Researcher: The target is a thioredoxin-dependent peroxiredoxin from a Flavobacteriales bacterium, and the binder is a 90-residue minibinder.

Target sequence: MLEPGTIAPPFELPDQSGETVSLNALLGRNNVVLFFYPKDNTMVCTLEVCAFRDAHDELLEEDAVVLGISSDPVDSHLHFAERWKLPYRLLADKDSAVRKAYDIPKTFGLFPGRVTYVIDKEGMIRSAVNDPLRASHHVRMALRSLKAQRTS

Starting design: MDFSKMSLEEKKKEADKLIKEGDLEAQNELVKMLNHVDEVANEIAEENGEEYEDGTSPEFLAYMALLKRIKSGLMKNYVKFELEEYAANQ

The predicted pose of the binder on its target:
């Protein structure tokens, strides 16, 4: 897992509408909350996407863009985002290249890990949370990290 | 299930029941309860003017004990139910 203080690896990936999202195009103006989740339509992943949705206005107040990422294809992400009315983008990492670049550990060596990074406007990782079960923990720590940056 | 209407003791009993049931539906309910308990623990810490990690009140510590118990129960069966959930969502 990448440590806080590491420069976030660049990426360009399609969102659920097929539009390309580039990390570098967001930096400078935005903080980025990048959350890696195992698979669309599973229980913990559903709680997680909804938790980020429910906190979305608070995250926007911190100039944060929320990006979810999994290896599911674009059309799966579209269905997932429409079903749960997600106001943010889900990125298709079909070959898991970005997951590998962000050094996401596997849970029990078998399953794609659940990790949230907070990336500041300069492209530096400020927070990294690995929690396979607690959706609320990912959101709480992201907000704490963003708020700490604003006051420092 | 609406955990917000349960007392701490009712939550403990329900968690123990779900851990013993050990099927996929019980696992999914435990995940929901874990996240509810985590949120309640955070609320208790905030009411006491504390960060979540630094909570010391008896009520906070009781919720943290419940959280750890639920987490332990979930992790015992993690591989089994993750495989089942992946298969169901193929």
């Amino acid at each position: 897992m990448l440590e806080p203080g590491t420069i976030a690896p660049p990426f360009e990936l399609p969102d659920q509408s097929g539009e390309t999202v580039s990390l570098n195009a967001l930096l400078g103006r935005n903080n980025v909350v990048l959350f890696f989740y195992p698979k669309d339509n599973t229980m913990v992943c559903t709680l997680e996407v909804c938790a980020f949705r429910d906190a979305h206005d608070e995250l926007l107040e911190e100039d944060a863009v929320v990006l979810g990422i999994s290896s599911d294809p674009v059309d799966s992400h579209l269905h997932f985002a429409e079903r749960w009315k997600l106001p943010y983008r889900l990125l298709a990492d079909k070959d898991s290249a970005v997951r590998k670049a962000y050094d996401i550990p596997k849970t029990f060596g078998l399953f794609p890990g659940r990790v949230t990074y907070v990336i500041d406007k300069e492209g530096m990782i400020r927070s990294a949370v690995n929690d396979p079960l607690r959706a609320s923990h990912h959101v709480r720590m992201a907000l704490r990290s963003l708020k700490a940056q604003r006051t420092s | 299930m609406d955990f917000s209407k349960m007392s701490l003791e009712e939550k403990k009993k329900e968690a123990d029941k779900l851990i013993k049931e050990g099927d996929l539906e019980a696992q999914n309910e435990l995940v929901k309860m874990l996240n509810h308990v985590d949120e309640v623990a955070n609320e208790i810490a905030e009411e006491n003017g504390e960060e979540y990690e630094d909570g010391t009140s008896p009520e906070f510590l009781a919720y943290m004990a419940l959280l750890k118990r639920i987490k332990s129960g979930l992790m015992k069966n993690y591989v089994k139910f993750e495989l089942e959930e992946y298969a169901a969502n193929q």

How does the binder sit?

Modeller: The structures and outcomes here are all computed, not measured. On binder helix 2, Asn28, Val31 and Lys32 gather around the target's Met43. Further along, Asn35 hydrogen-bonds to the target backbone at Leu133, Ala135 and Ser136, and Asp38 forms salt bridges with target Arg134 and Arg140. The binder's loop pairs Glu51 and Glu53 with target Arg144. Helix 3 lays Met75, Tyr78 and Val79 across a hydrophobic target patch that includes Phe108, Phe111 and Leu133.

Researcher: Is the Val31Leu variant predicted to bind better than the starting design, worse, or the same?

Modeller: Worse. Leucine keeps valine's contacts with target Met43 and Val44 and also reaches Leu47. However, binder Asn35 loses its hydrogen bond to the target's Leu133 backbone and its contact with Arg134. In this setting, the extra hydrophobic contact may not repay that disturbance. The starting design remains the running best.

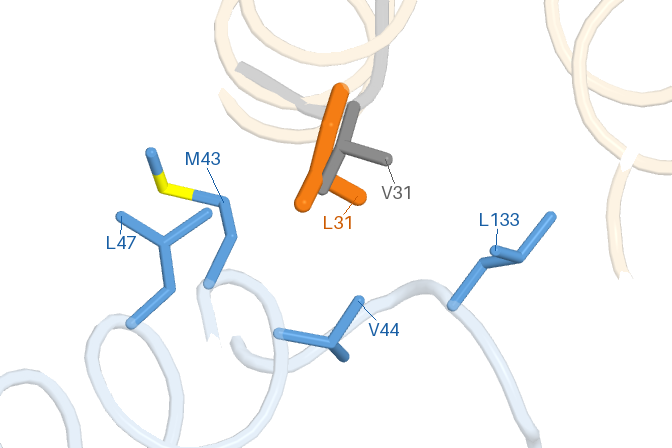
Val31Leu beside target Met43, Val44, Leu47 and Leu133, with the old side chain gray, the new one orange and target residues blue. In every panel, a dashed line is a polar contact in that particular model; the text counts only contacts that most of the models share.

Researcher: Which better describes Glu14Leu/Asn28Phe/Glu82Gln: a stronger predicted binder than the running best, or a weaker one?

Modeller: A stronger one, so all three mutations carry forward. Position 14, on helix 1, has no steady target contact either way. Phe28 meets target Met43 as asparagine did, but offers a greasier surface. Gln82 stays against target Phe111 without glutamate's charge, and binder Met75 gains contact with target Pro132. A better match to these nonpolar partners is plausible, though no single mutation can take the credit.

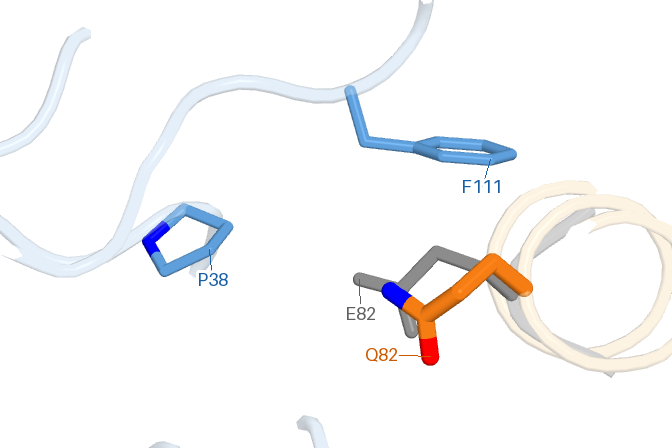
Glu82Gln with target Pro38 and Phe111.

Researcher: Estimate whether Val31Phe/Leu34Met/Glu51Trp improves, impairs or maintains binding.

Modeller: It likely impairs it severely, and the variant is dropped. The prediction finds no reliable placement, so the new contacts are unknown. Val31 sat against target Met43 and Val44, Leu34 against Leu133 and Arg134, and the loop's Glu51 only grazed Arg144. A rigid ring at 31 might crowd the interface, but the other mutations could also be responsible.

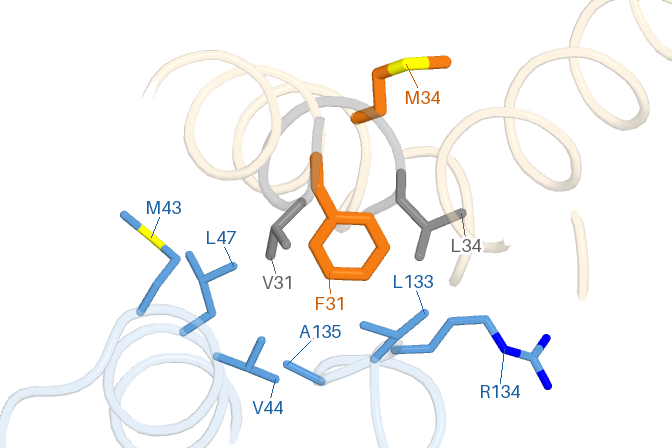
Val31Phe and Leu34Met laid onto the earlier design's pose, near target Met43, Val44, Leu47, Leu133 and Arg134.

Researcher: Does Lys32Leu/Tyr52Gln/Val79Ile come out better, worse or the same for predicted binding?

Modeller: Far worse, so the running best stands. Again, the binder has no dependable position on the target. Lys32 touched target Met43, Tyr52 lay against Arg140, and Val79 met Phe108, Leu110 and Phe111. Losing the aromatic ring beside the arginine is one possible cost, but these mutations cannot be separated.

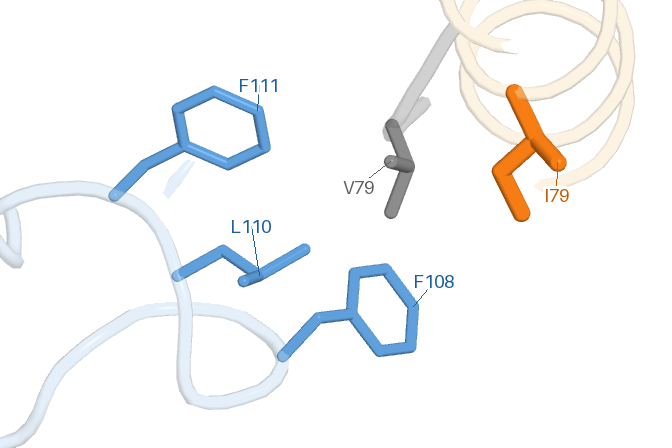
Val79Ile laid onto the earlier design's pose, with target Phe108, Leu110 and Phe111.

Researcher: Would you expect Val31Leu/Lys71Glu/Glu85Asp to be a stronger or a weaker binder?

Modeller: Stronger, and it becomes the running best. On helix 3, Lys71 only brushed target Leu133, whereas Glu71 forms a salt bridge with Arg134, despite lying near the like-charged Asp131. Asp85 keeps glutamate's contact with target Thr42 and its hydrogen bond to the Met43 backbone, and also nestles against Met43. Leu31 extends beyond target Met43 and Val44 to Leu47 and Leu133.

Binder Phe28 and Lys32 now reach target Leu47 too, although Asn35 again loses its bond to Leu133. Since Val31Leu alone hurt the starting design, either its companions outweigh it or it suits the altered surroundings.

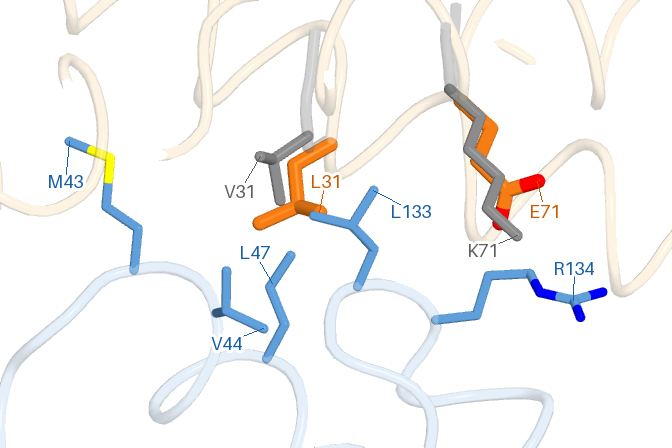
Val31Leu and Lys71Glu with target Met43, Val44, Leu47, Leu133 and Arg134.

Researcher: What is the likely effect of Leu24Ser/Val79Ile/Phe81Gly on binding?

Modeller: It likely impairs it greatly, and none of these is kept. Leu24 and Phe81 both touched target Met43, while serine and glycine make no steady contact. Ile79 keeps target Phe111 but trades Leu110 for Phe108, and binder Tyr78 slips off target Thr107 and Phe108. Stripping hydrophobic cover from Met43 probably matters, and glycine may also destabilize helix 3.

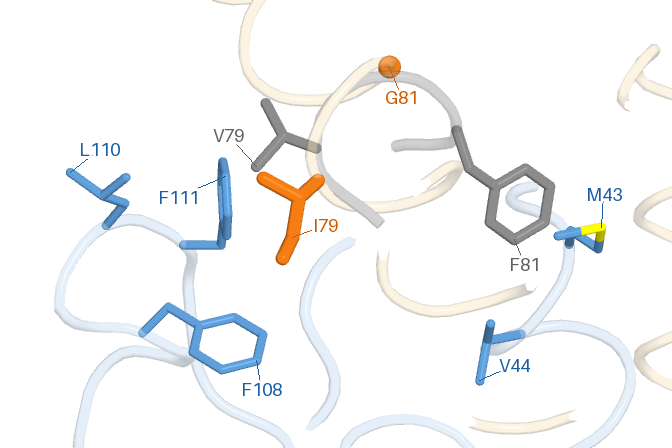
Val79Ile and Phe81Gly with target Met43, Val44, Phe108, Leu110 and Phe111.

Researcher: Is Leu34Glu/Asn35Trp/Gln82Ile modelled as better, worse or the same?

Modeller: Much worse, so it is set aside. No credible bound arrangement emerges. Leu34 rested on target Leu133 and Arg134, and Gln82 on Phe111. Asn35 hydrogen-bonded to the target's Ala135 and Ser136, an arrangement that bulky tryptophan is unlikely to reproduce. Glutamate at 34 would also bring a charge beside a hydrophobic target residue. Either could contribute.

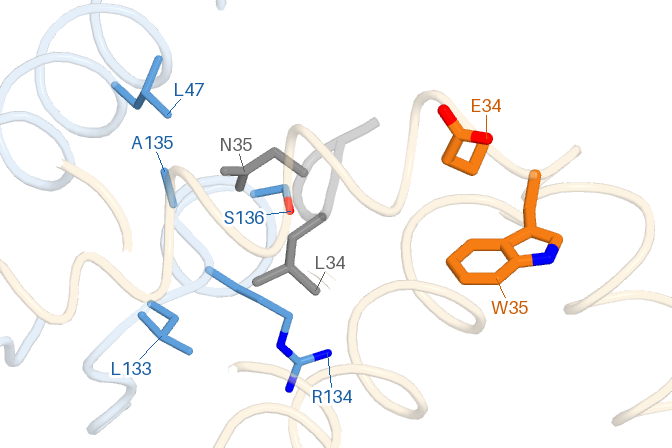
Asn35Trp and Leu34Glu laid onto the earlier design's pose, near target Leu133, Arg134, Ala135 and Ser136.

Researcher: Is Asn35Asp/Glu53Asp/Asp85Glu a stronger or a weaker binder in the prediction?

Modeller: Weaker, leaving the running best unchanged. The mutated positions keep their partners on the target: Asp35 bonds to Ala135 and Ser136 and adds close contact with them, Asp53 pairs with Arg144, and Glu85 holds Thr42 and Met43. Elsewhere, binder Leu31 loses target Leu47 and Leu133, Phe81 leaves Met43, and Val79 regains Phe108. These shifts do not clearly explain the decline.

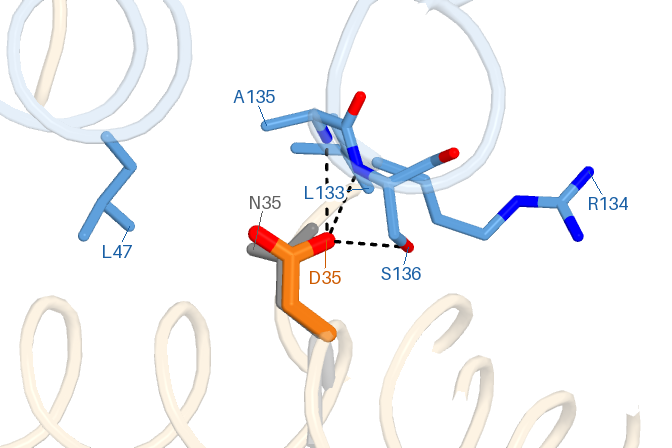
Asn35Asp with target Leu47, Leu133, Arg134, Ala135 and Ser136.

Researcher: Would you estimate that Ala15Val improves, impairs or maintains binding?

Modeller: It likely maintains it, and is not carried forward. Neither residue at this helix 1 position steadily touches the target, which fits the lack of a clear effect.

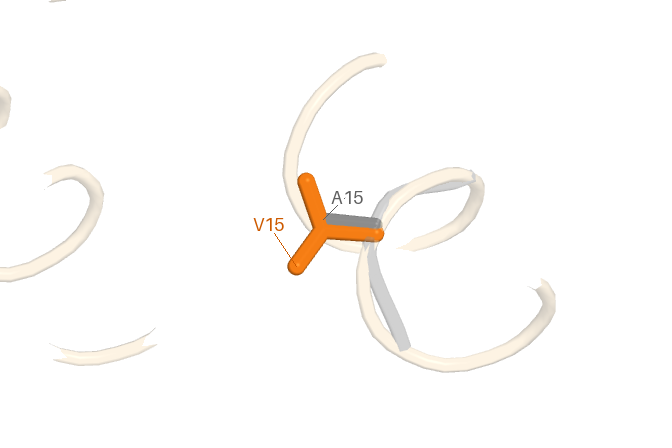
Ala15Val, with no target residue close enough to be drawn.

Researcher: Is predicted binding better, worse or the same with Leu31Met/Glu71Tyr/Asp85Ser?

Modeller: Far worse, and the running best stays. Met31 retains only target Val44, giving up Met43, Leu47 and Leu133. Ser85 loses aspartate's contacts, including the hydrogen bond to the target's Met43 backbone, and binder Leu24 also leaves Met43. Tyr71 hydrogen-bonds to target Asp131 and lies against Leu133 and Arg134, but cannot form the salt bridge. Its new contacts apparently fail to offset the combined losses.

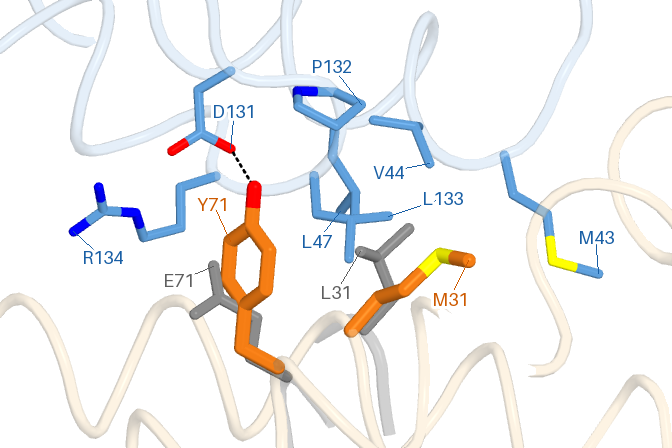
Glu71Tyr and Leu31Met with target Met43, Val44, Leu47, Asp131, Leu133 and Arg134.

Researcher: Does Gly73Tyr give a stronger or a weaker predicted binder?

Modeller: A stronger one, and it is the new running best. Neither residue at 73 makes steady target contact. Binder Asn35 gains close contact with target Ser136, while Leu31 loses Leu47 and Leu133, and Phe81 loses Met43. The contacts do not account for the gain. Replacing a flexible glycine may steady helix 3, but that is an inference.

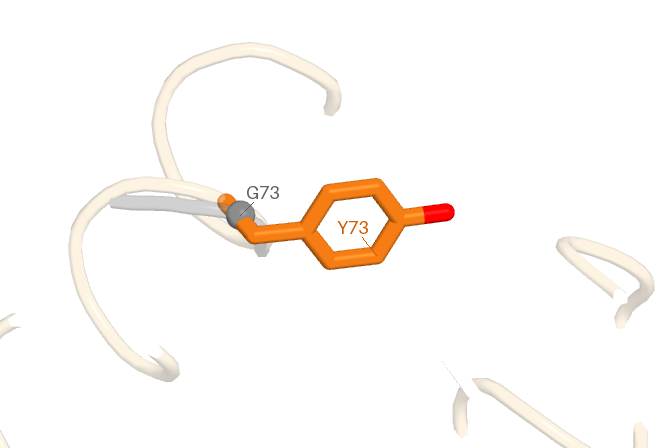
Gly73Tyr, with no target residue near enough to be shown.

Researcher: Estimate what Lys32Tyr/Leu34Phe/Gln82Phe does to binding.

Modeller: It likely impairs it badly, so it goes no further. Tyr32 adds target Met43 to lysine's Leu47 contact, Phe34 keeps Leu133 and Arg134, and Phe82 adds Pro38 to Phe111. Yet binder Phe28 loses target Leu47, and Asn35 and Glu39 lose close contact with Ser136. The rings may push helix 2 out of its fit, even as they make contacts of their own.

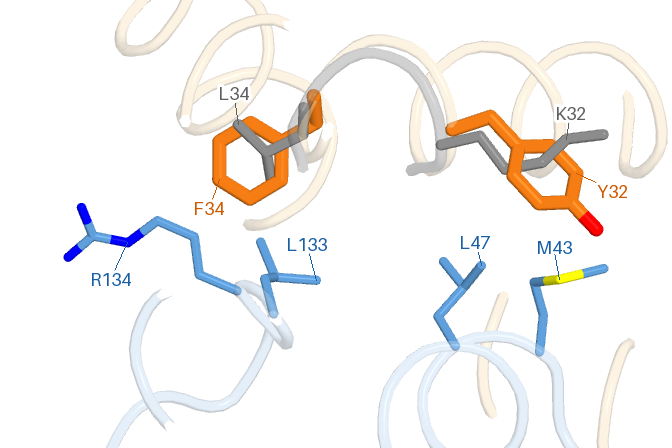
Leu34Phe and Lys32Tyr with target Met43, Leu47, Leu133 and Arg134.

Researcher: Is Leu31Val/Tyr52Phe/Glu53Ala predicted to be better, worse or the same?

Modeller: Worse, and it is not adopted. Val31 keeps target Val44 but swaps Met43 for Leu47. Tyr52 hydrogen-bonded to target Arg134 and lay against Arg140, whereas phenylalanine, lacking the hydroxyl, holds neither. Ala53 loses the salt bridge to target Arg144, and binder Glu51 loses its own. Binder Asn42 and Glu46 engage that arginine instead, but seemingly do not make up for the detached loop and the change at 31.

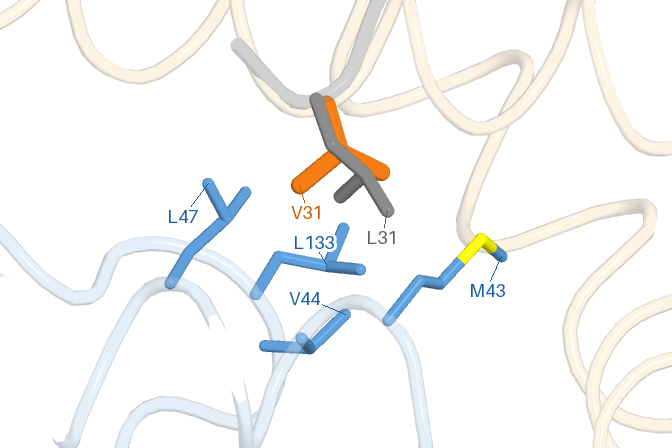
Leu31Val with target Met43, Val44, Leu47 and Leu133.

Researcher: Stronger or weaker: what is the prediction for Phe28Leu/Glu53Gln/Met75Asn?

Modeller: Weaker, so the running best holds. Leu28 keeps target Met43 but no longer reaches Leu47. Neutral Gln53 only skims target Arg144, where glutamate formed a salt bridge. Short, polar Asn75 keeps target Phe108 but loses Pro132 and Leu133. Each mutation gives something up, and their shares of the decline are unknown.

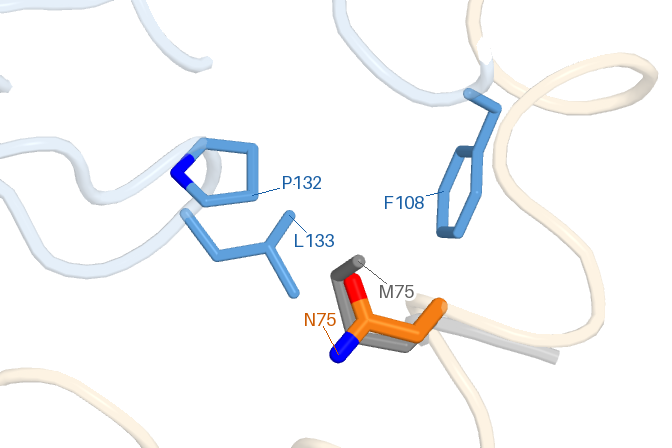
Met75Asn with target Phe108, Pro132 and Leu133.

Researcher: Is Leu83Phe expected to improve, impair or maintain binding?

Modeller: It likely maintains it, so leucine stays. Both side chains lean on target Phe111 from helix 3, and the ring finds no new partner.

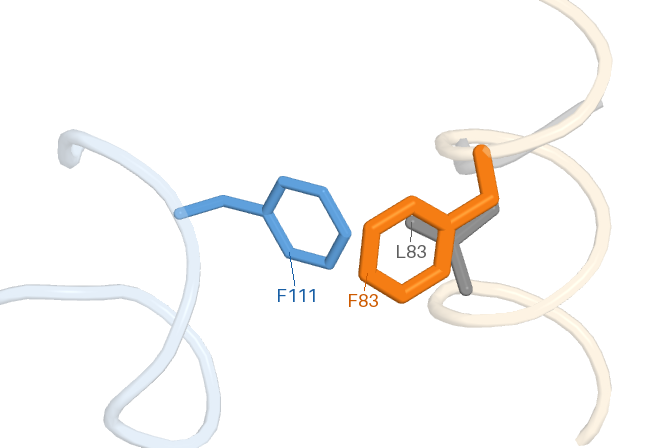
Leu83Phe with target Phe111.

Researcher: Which design is best overall, and what does this target want from a binder?

Modeller: The best carries Glu14Leu/Asn28Phe/Val31Leu/Lys71Glu/Gly73Tyr/Glu82Gln/Glu85Asp. It is predicted to bind far better than the starting design, with a confidently modelled interface.

Final design: MDFSKMSLEEKKKLADKLIKEGDLEAQFELLKMLNHVDEVANEIAEENGEEYEDGTSPEFLAYMALLKRIESYLMKNYVKFQLEDYAANQ

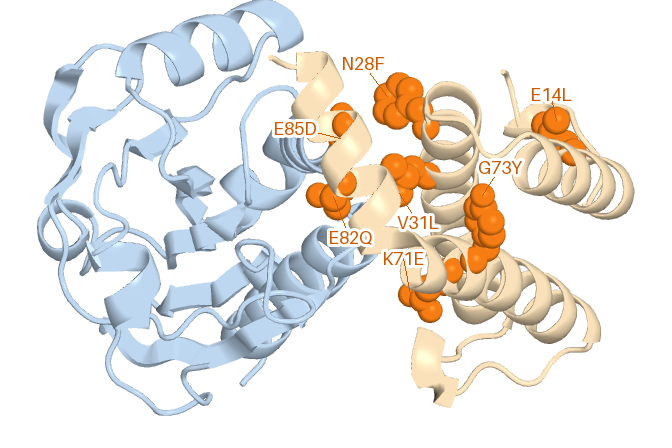
The whole final complex, with the target pale blue, the binder pale orange and the side chains that differ from the start as orange spheres.

Modeller: The predictions favor hydrophobic cover at both nonpolar patches. Binder Leu24, Phe28 and Leu31 surround target Met43, with Asp85 bonding to its backbone. Binder Leu34, Leu74, Met75, Tyr78 and Val79 cover the region of target Phe108, Phe111 and Leu133, and either leucine or phenylalanine serves at 83.

At the polar edge, they favor a compact hydrogen-bonding asparagine at 35, facing target Ala135 and Ser136. Acidic residues at binder positions 38, 51, 53 and 71, together with Tyr52, meet target Arg134, Arg140 and Arg144. Off the interface, tyrosine is preferred to glycine at 73.

They disfavor variants that add bulky rings at 31, 32, 34 or 35, uncover target Met43, or remove the arginines' partners. Most of those mutations come in groups, so these warnings apply most firmly to the combinations.